The binder covers the exposed face of a β-sheet, together with the adjoining loops, on the ribosome hibernation promoting factor of a candidate division Zixibacteria bacterium. This surface has a small hydrophobic centre bordered by polar and charged side chains. The structures and binding effects described here are computed, and are plausible estimates rather than measurements.

Target sequence: MKVNITARHFDLTDELRARVEDEVEKLKRYFDHIISANAVLAVEGYRHMAEISVKVSRSTLTGTGESDQMQVSIEQAMDKLTGQLKKYKGKLKDRQQKQVSREKTTIPDLTKDDDITLDY

Starting minibinder, 88 residues: GPLVSMKVLDKYRDELISILEEDLSPEEKARRVAEKIEEKLRAKGYRVSKEKLKIAEDDLRESLEAGPASPAFAVWYFMEKLRRLLNQ

A model of the two together, with the target as the first chain:
């Protein structure tokens, strides 16, 4: 799994990079097929802001956090992202159950994407 | 002058995000975001320093040129930076 980490307005230490990579790796407990992860970490004044997203199949799931400590902001983002992964996994099970139970084909409009957006 | 809050800026969040989703250069996106929020804030009676607004605009342009932030995060960070600058 490729993890891209971008830091704005502060120096990204090896320790913080490793922390983000470790947190993202833990997401595999909830979903086996995470294609990639992206983390944007930014500082403005005393506010430490984190956006962490993962690409799963056709969807991108995102969690955000903010606090006076970057590690706390990352934890907040990961907590929200974990919740989104659980919702996404539940949606996939529901769709698979409905598709298995169908015996008659209707031509539905299947052009929409299933993106999940967290509150910012 | 009165302090700018995130509640005030959040009213325009979706409109600002929409600008970032258009097929425009990072420079044009940042300029239009700055112009739009300046217009909205001045209409509500806030004083908007052009110098401070330009600092926030340039930071947004640089973020968009780098590419990794979502439009929503880029707008969120822009609003936080602008709020801090204008309340100094």
């Amino acid at each position: 799994m490729k993890v891209n980490i971008t830091a704005r307005h502060f120096d990204l230490t090896d320790e913080l990079r490793a922390r983000v990579e470790d947190e993202v790796e833990k997401l595999k407990r909830y979903f086996d097929h995470i294609i990639s992860a992206n983390a944007v970490l930014a500082v403005e004044g005393y506010r430490h802001m984190a956006e962490i997203s993962v690409k799963v199949s056709r969807s991108t799931l995102t969690g955000t956090g903010e606090s006076d400590q970057m590690q706390v902001s990352i934890e907040q983002a990961m907590d929200k992202l974990t919740g989104q992964l659980k919702k996404y996994k539940g949606k996939l099970k529901d769709r698979q159950q409905k598709q298995v139970s169908r015996e008659k084909t209707t031509i539905p409009d299947l052009t929409k994407d299933d993106d999940i957006t967290l509150d910012y | 002058g009165p302090l700018v809050s995130m509640k005030v800026l959040d009213k325009y969040r979706d409109e600002l995000i929409s600008i970032l989703e258009e097929d425009l250069s990072p420079e044009e996106k940042a300029r239009r975001v700055a112009e739009k929020i300046e217009e909205k804030l001045r209409a509500k009676g806030y004083r908007v320093s052009k110098e401070k607004l330009k600092i926030a605009e340039d930071d947004l342009r640089e973020s968009l040129e780098a590419g990794p932030a979502s439009p929503a995060f880029a707008v969120w960070y822009f609003m936080e930076k602008l709020r801090r600058l204008l309340n100094q």

In the starting complex, binder helix 4 lays Phe73, Trp76 and Tyr77 across the patch formed by target Val40, Ala42 and Met49, and its later turns meet target Glu44 and Arg47. Binder helix 3 faces target Arg8 and His9, while the loop between these helices runs past target Thr6, Asn38 and Glu51. Each round makes substitutions in the best binder so far, called the parent, and is judged against it.

## Round 1: Asp59Arg and Phe73Tyr

If the binder takes on Asp59Arg and Phe73Tyr, its engagement with the target is predicted to be severely impaired. In the parent, binder Asp59 forms a salt bridge and a backbone hydrogen bond with target Arg8 and a hydrogen bond with target His9. Binder Phe73 rests against target Val40, Ala42, Met49, Ala50 and Glu51. The variant cannot be placed reliably on the target. Repulsion between arginines and burial of a hydroxyl are both plausible causes, but this round does not separate them.

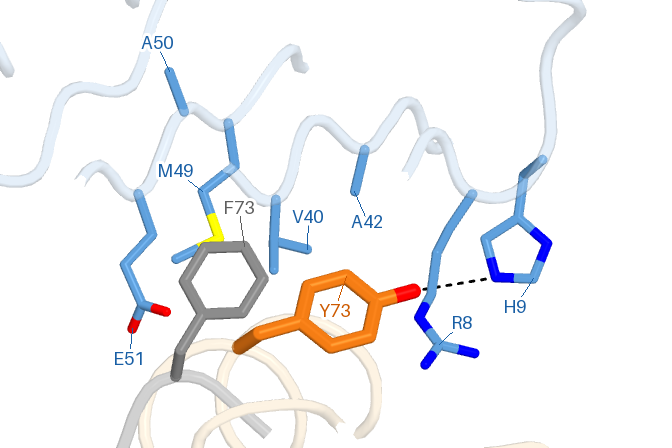
Phe73Tyr near target Arg8, His9, Val40, Ala42, Met49 and Glu51, with the old side chain in gray, the new one in orange and target residues in blue. Each close-up shows one of several predicted models, with close polar atoms joined by dashes; the text counts only contacts that most of the models share.

## Round 2: Lys81Asn

In the case of Lys81Asn, predicted binding suffers greatly. Binder Lys81, on helix 4, lies against target Glu44 and forms a salt bridge with it, whereas the variant has no dependable bound arrangement. Asparagine is shorter and neutral, so it probably lacks both the reach and the charge for this pairing.

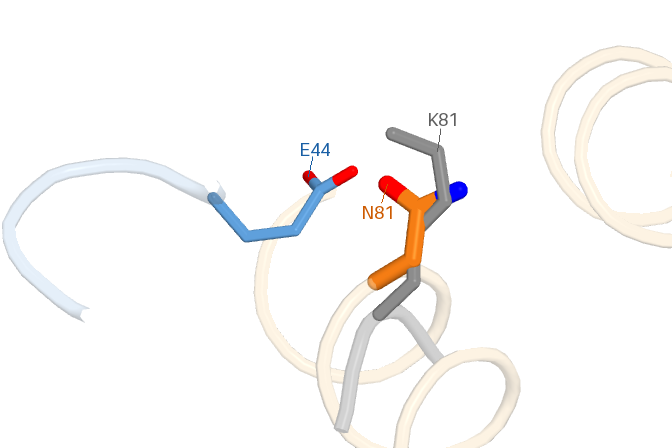
Lys81Asn beside target Glu44.

## Round 3: Phe73Trp

Carrying Phe73Trp, the binder is expected to bind far worse than the parent. The phenyl ring normally sits among target Val40, Ala42 and Met49, and with the indole in its place no well-defined complex emerges. Tryptophan is also aromatic and largely nonpolar, which suggests that the site selects for size and shape as well. The starting design remains the parent.

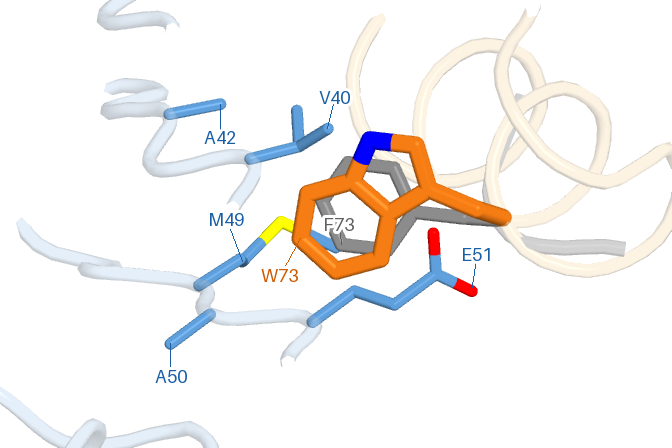
Phe73Trp laid onto the parent's pose, with target Val40, Ala42, Met49, Ala50 and Glu51.

## Round 4: Pro68Asn and Trp76Tyr

In brief, Pro68Asn with Trp76Tyr seems to help predicted binding. In the binder loop, Pro68 touches target Thr6 and Val40. Asn68 gives up the Val40 contact but adds a hydrogen bond to Thr6, and the backbone hydrogen bond to target Asn38 persists. On helix 4, binder Tyr76 loses the tryptophan's contact with target Thr64, stays against target Met49 and Glu66, and gains a hydrogen bond to Glu66.

Both substitutions supply partners for polar groups at the border of the site, which may explain the gain, although neither can be credited alone. Both are carried forward.

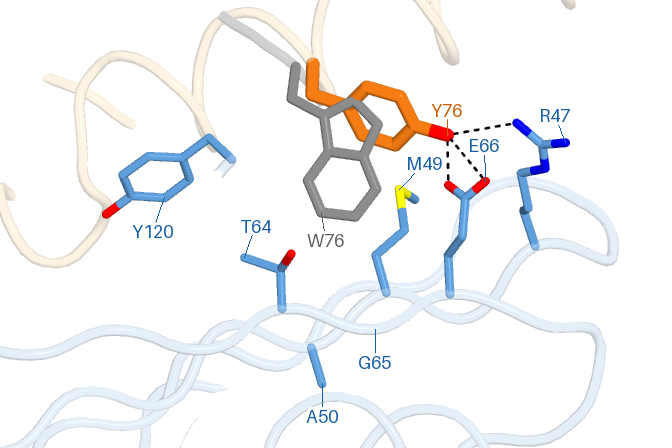
Trp76Tyr among target Arg47, Met49, Thr64, Glu66 and Tyr120.

## Round 5: Asn68Tyr

The prediction for Asn68Tyr is that binding is sharply down. Binder Asn68 ties the loop to target Thr6 and Asn38 through hydrogen bonds, and the tyrosine variant finds no convincing position on the target. Since proline and asparagine both fit here, a bulky ring may simply be too large for the space between loop and sheet.

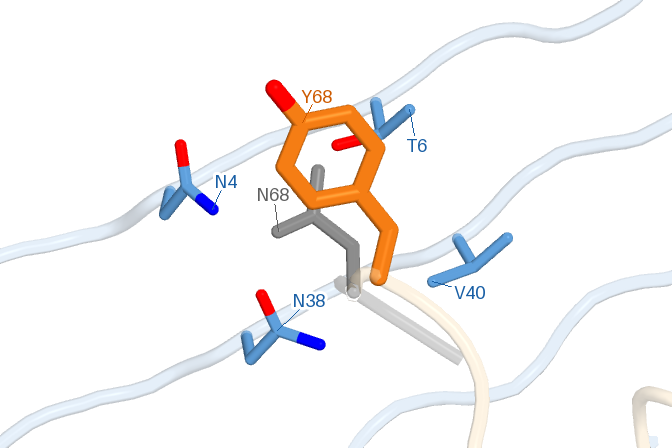
Asn68Tyr laid onto the parent's pose, with target Asn4, Thr6, Asn38 and Val40.

## Round 6: Phe73Tyr

If the binder takes on Phe73Tyr alone, its modelled engagement is severely impaired. Binder Phe73 contacts target Val40, Ala42, Met49 and Glu51 in the parent, while the variant's placement is too uncertain to assign contacts. The only addition is a hydroxyl, which probably crowds the patch or is buried without a partner. This substitution could therefore account for round 1, leaving the separate effect of Asp59Arg unknown.

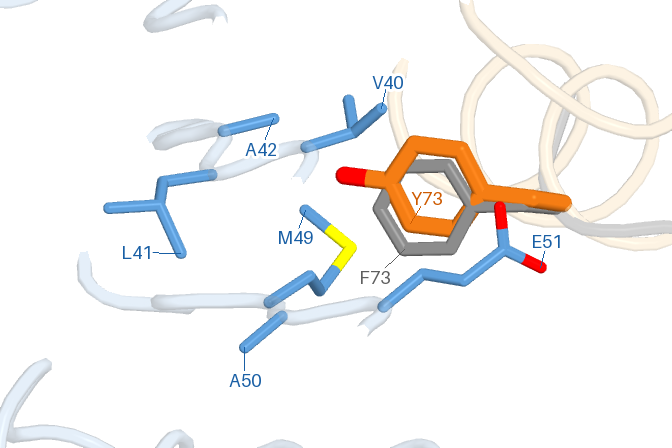
Phe73Tyr laid onto the parent's pose, with target Val40, Ala42, Met49 and Glu51.

## Round 7: Glu80Gln

As for Glu80Gln, predicted binding improves. Binder Glu80, on helix 4, forms a salt bridge with target Arg47 but also lies against target Glu44. Gln80 keeps hold of Arg47 through a hydrogen bond and no longer touches Glu44. Removing a negative charge beside a target carboxylate apparently outweighs the loss of the salt bridge. Gln80 becomes part of the parent.

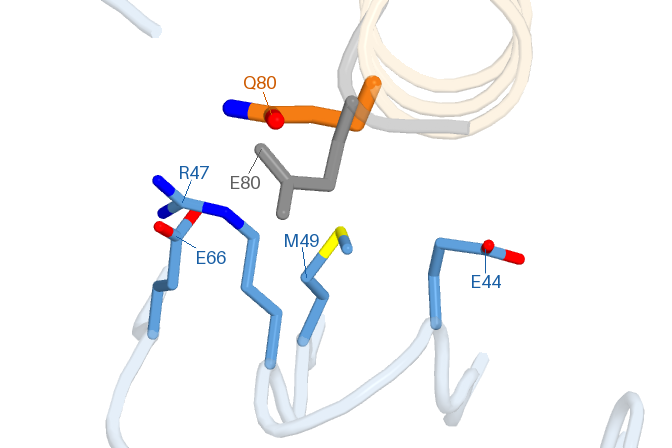
Glu80Gln with target Glu44, Arg47, Met49 and Glu66.

## Round 8: Tyr77Ser

Carrying Tyr77Ser, the binder is predicted to bind much like the parent. Binder Tyr77 spans target His9, Ala42, Val43, Glu44 and Met49 and hydrogen bonds to the Val43 backbone, whereas serine only grazes Met49. Elsewhere, binder Phe73 gains target Ala50, binder Gln80 shifts from target Arg47 to Glu44, and binder Asn68 sits less closely on target Thr6.

The contacts do not readily explain why so much can be lost at so little cost, but the tyrosine may contribute less than its footprint suggests. The parent is retained.

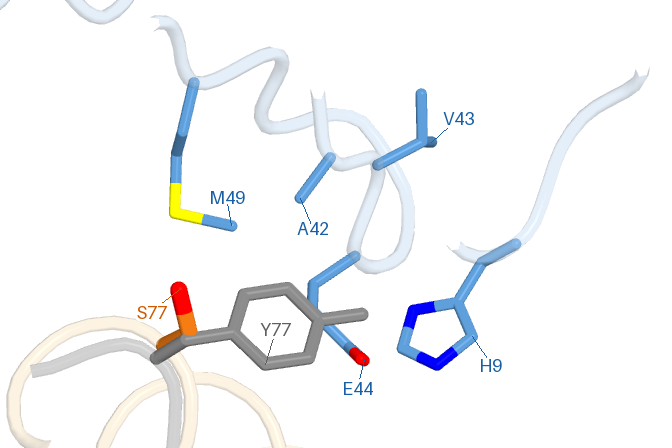
Tyr77Ser with target His9, Ala42, Val43, Glu44 and Met49.

## Round 9: Pro71Phe

In short, Pro71Phe seems neutral for computed binding. Binder position 71 lies at the start of helix 4, and neither proline nor phenylalanine makes a persistent contact with the target. The added hydrophobic surface presumably has nothing to engage, and the substitution is not kept.

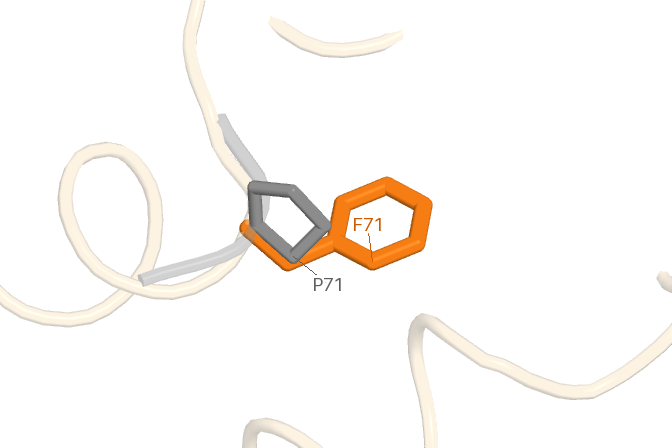
Pro71Phe, with no target residue close enough to be drawn.

## Round 10: Ala72Ile

The prediction for Ala72Ile is that binding is down. Both side chains at this helix 4 position touch Tyr120, the last residue of the target, so the contacts offer no explanation. One possibility is that β-branched isoleucine suits the helix less well than alanine, which stays in place.

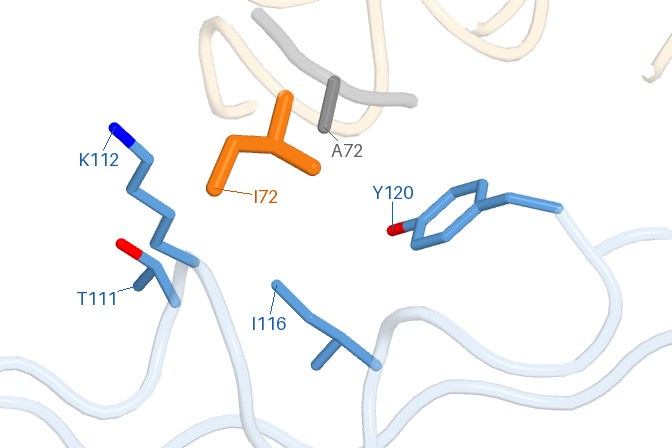
Ala72Ile with target Thr111, Lys112, Ile116 and Tyr120.

## Round 11: Tyr76Lys

If the binder takes on Tyr76Lys, its engagement is expected to be preserved. Lysine keeps the contact with target Met49, loses that with target Tyr120, and replaces the hydrogen bond to target Glu66 with a salt bridge. Binder Gln80 turns from target Arg47 to Glu66, binder Phe73 gains target Ala50, and binder Arg83 is no longer near the like charge of Arg47.

Both tyrosine and lysine offer a nonpolar body to Met49 and a polar tip to Glu66, which may make them interchangeable. With no clear gain, the parent keeps Tyr76.

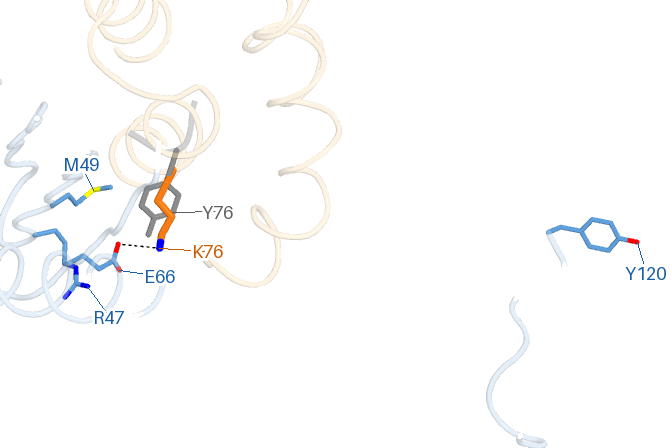
Tyr76Lys with target Arg47, Met49, Glu66 and Tyr120.

## Round 12: Asp59Thr and Arg84Asn

With Asp59Thr and Arg84Asn, modelled binding suffers greatly. Binder Thr59 loses the aspartate's bonds to target Arg8 and only brushes target His9. On helix 4, binder Asn84 trades the arginine's salt bridge to target Glu44 for a hydrogen bond and no longer reaches target Gly45. Binder Tyr77 also leaves target Val43 and picks up Arg8. Losing charge pairs on both helices is a likely cause, though the share of each substitution is unresolved.

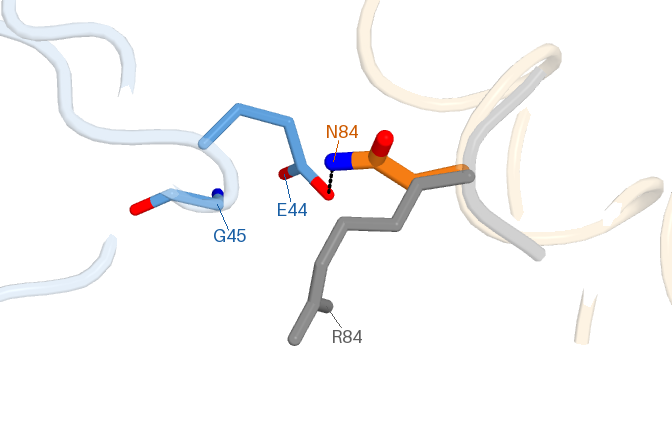
Arg84Asn with target Glu44 and Gly45.

## Round 13: Asp59Glu and Ala72Tyr

Carrying Asp59Glu and Ala72Tyr, the binder is computed to bind far worse than the parent. Binder Glu59 still hydrogen bonds to target His9 but, despite its charge, loses the salt bridge and backbone hydrogen bond to target Arg8. Binder Tyr72 gives up target Tyr120 and makes only glancing contact with target Asp109. The longer acid may be out of register with Arg8, but enlarging position 72 is also unfavorable in round 10, so either change could be responsible.

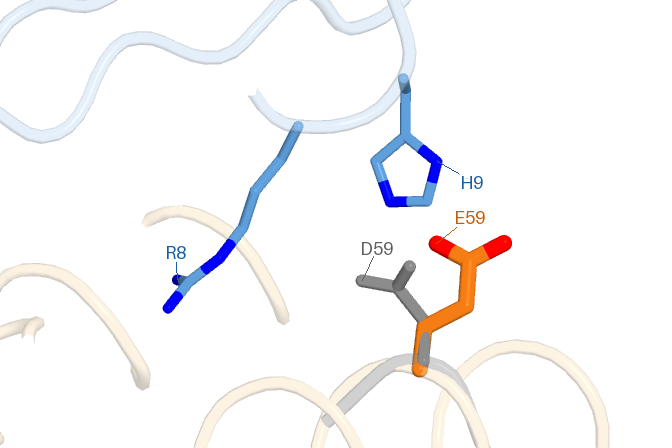
Asp59Glu with target Arg8 and His9.

## Round 14: Ala69Asp

In summary, Ala69Asp seems to hurt predicted binding severely. Binder Ala69, in the loop, sits against target Val40, while the aspartate instead forms a salt bridge with target Arg8. Binder Asp59 loses its backbone hydrogen bond to Arg8 and binder Phe73 loses target Ala42, although binder Tyr77 gains interactions with target Arg8 and His9. The new charge pair probably cannot repay the cost of placing a carboxylate beside the hydrophobic patch and disturbing its neighbors.

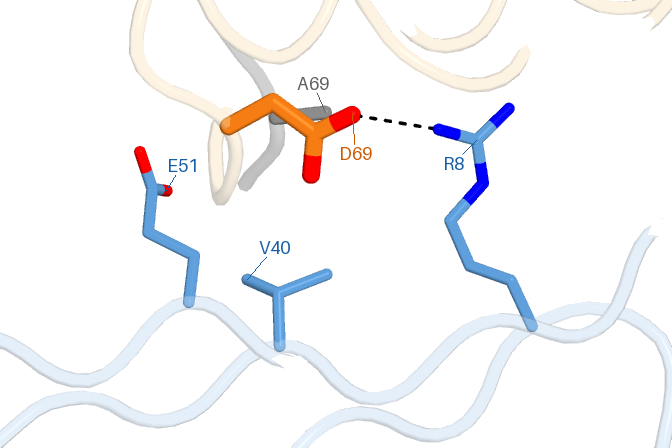
Ala69Asp with target Arg8, Val40 and Glu51.

## Round 15: Glu62Asp and Asn68Asp

For Glu62Asp with Asn68Asp, the prediction is that binding is far down. In the parent, Glu62 on helix 3 forms a salt bridge with target Arg8, but the shorter Asp62 makes no lasting contact. Binder Asp68 retains the bonds to target Thr6 and Asn38 and pairs with Arg8 itself. Meanwhile, binder Asp59 loses its bonds to Arg8, and binder Gln80 its hydrogen bond to target Arg47. An acid in the loop may draw Arg8 away from helix 3, although the two substitutions are not tested separately.

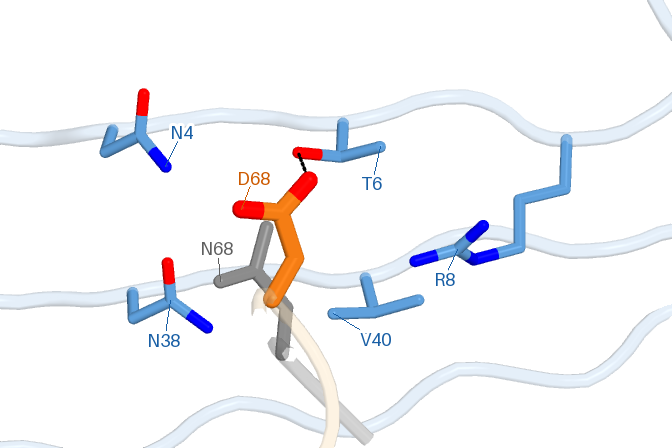
Asn68Asp with target Asn4, Thr6, Arg8, Asn38 and Val40.

## Round 16: Glu62Arg

If the binder takes on Glu62Arg, its engagement is predicted to be greatly impaired. The salt bridge to target Arg8 disappears, and binder Arg62 finds no stable partner on the target. Reversing the charge presumably turns attraction into repulsion, which supports a role for the glutamate in holding Arg8. The parent is still the design from round 7.

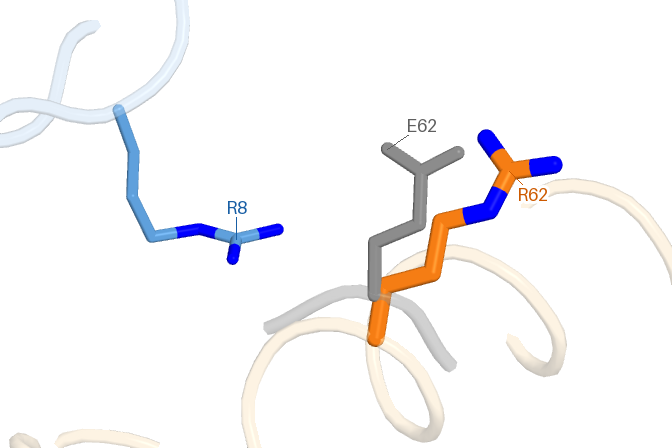
Glu62Arg with target Arg8.

## Round 17: Tyr77Met

In the case of Tyr77Met, predicted binding improves. Methionine keeps the contacts with target Ala42 and Met49, and exchanges target His9, Val43 and Glu44, including the backbone hydrogen bond, for target Arg8 and Val40. Binder Phe73 shifts from target Ala42 to Ala50, and binder Lys81 now touches target His9. A flexible nonpolar chain may fit the hydrophobic centre better than a rigid ring, while filling space that serine leaves empty. Met77 is carried forward.

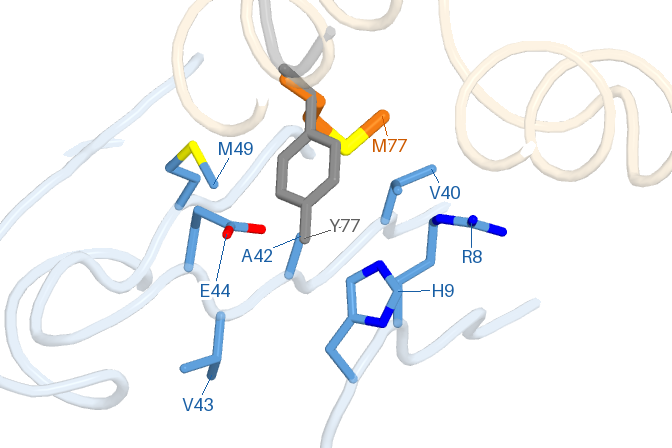
Tyr77Met with target Arg8, His9, Val40, Ala42, Val43, Glu44 and Met49.

## Round 18: Phe73Asn

Carrying Phe73Asn, the binder is expected to bind far worse than the parent. Binder Phe73 covers target Val40, Met49, Ala50 and Glu51, and without it no trustworthy complex is obtained. A small polar amide probably cannot replace the ring's hydrophobic surface, even with binder Met77 alongside.

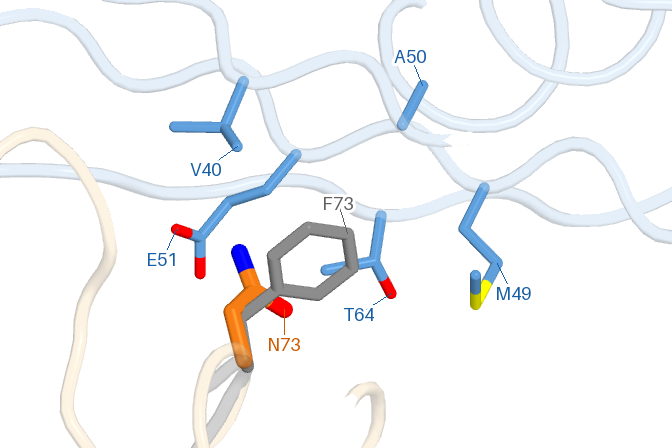
Phe73Asn laid onto the parent's pose, with target Val40, Met49, Ala50, Glu51 and Thr64.

## Round 19: Met77Phe

In brief, Met77Phe seems to hurt modelled binding. The ring leaves target Arg8 and Val40 and returns to the tyrosine's footprint on target His9, Ala42, Val43, Glu44 and Met49, without the hydrogen bond. Binder Phe73 moves back from target Ala50 to Ala42, binder Glu62 loses its salt bridge to Arg8, and binder Gln80 loses Met49. The advantage of methionine therefore appears to lie in shape and flexibility, beyond hydrophobicity alone, and Met77 is retained.

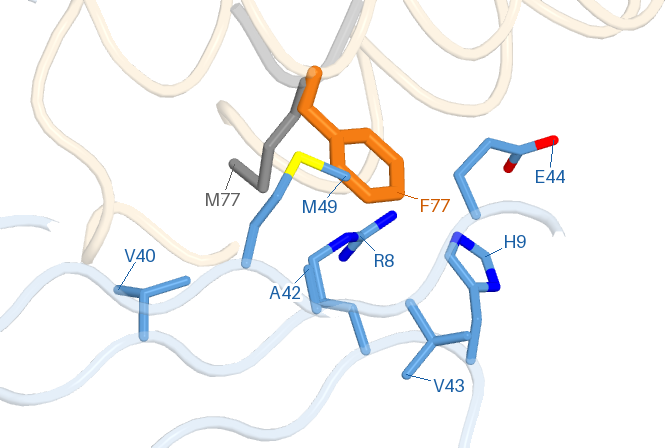
Met77Phe with target Arg8, His9, Val40, Ala42, Val43, Glu44 and Met49.

## The resulting design and the target's preferences

The best design carries Pro68Asn, Trp76Tyr, Tyr77Met and Glu80Gln. It is predicted to bind far better than the starting design, with a confidently modelled interface in which binder Asn68 also hydrogen bonds to target Asn4.

Final sequence: GPLVSMKVLDKYRDELISILEEDLSPEEKARRVAEKIEEKLRAKGYRVSKEKLKIAEDDLRESLEAGNASPAFAVYMFMQKLRRLLNQ

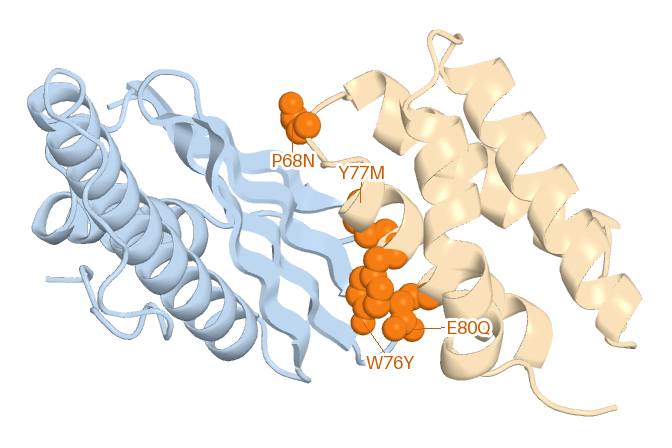
The final complex, with the target in pale blue, the binder in pale orange and the side chains that differ from the start as orange spheres.

Over the hydrophobic centre of target Val40, Ala42 and Met49, the predictions favor phenylalanine at binder position 73, flexible methionine at 77 and small, nonpolar alanine at 69. Around it they favor complementary charges with suitable reach: binder Asp59 and Glu62 for target Arg8, and binder Lys81 and Arg84 for target Glu44. The evidence for positions 62 and 81 comes from single substitutions, and that for 59 and 84 only from paired ones. Polar side chains complete the border, with binder Asn68 at target Thr6, neutral binder Gln80 at target Arg47, and tyrosine or lysine at binder position 76 spanning target Met49 and Glu66.

The predictions argue against larger or more polar replacements for binder Phe73, bulky residues at 68 or 72, acids in the loop that compete for target Arg8, and shortening or reversing the charged side chains that hold target Arg8 and Glu44. On this surface, a salt bridge appears worthwhile only when its charge also suits the neighboring residues.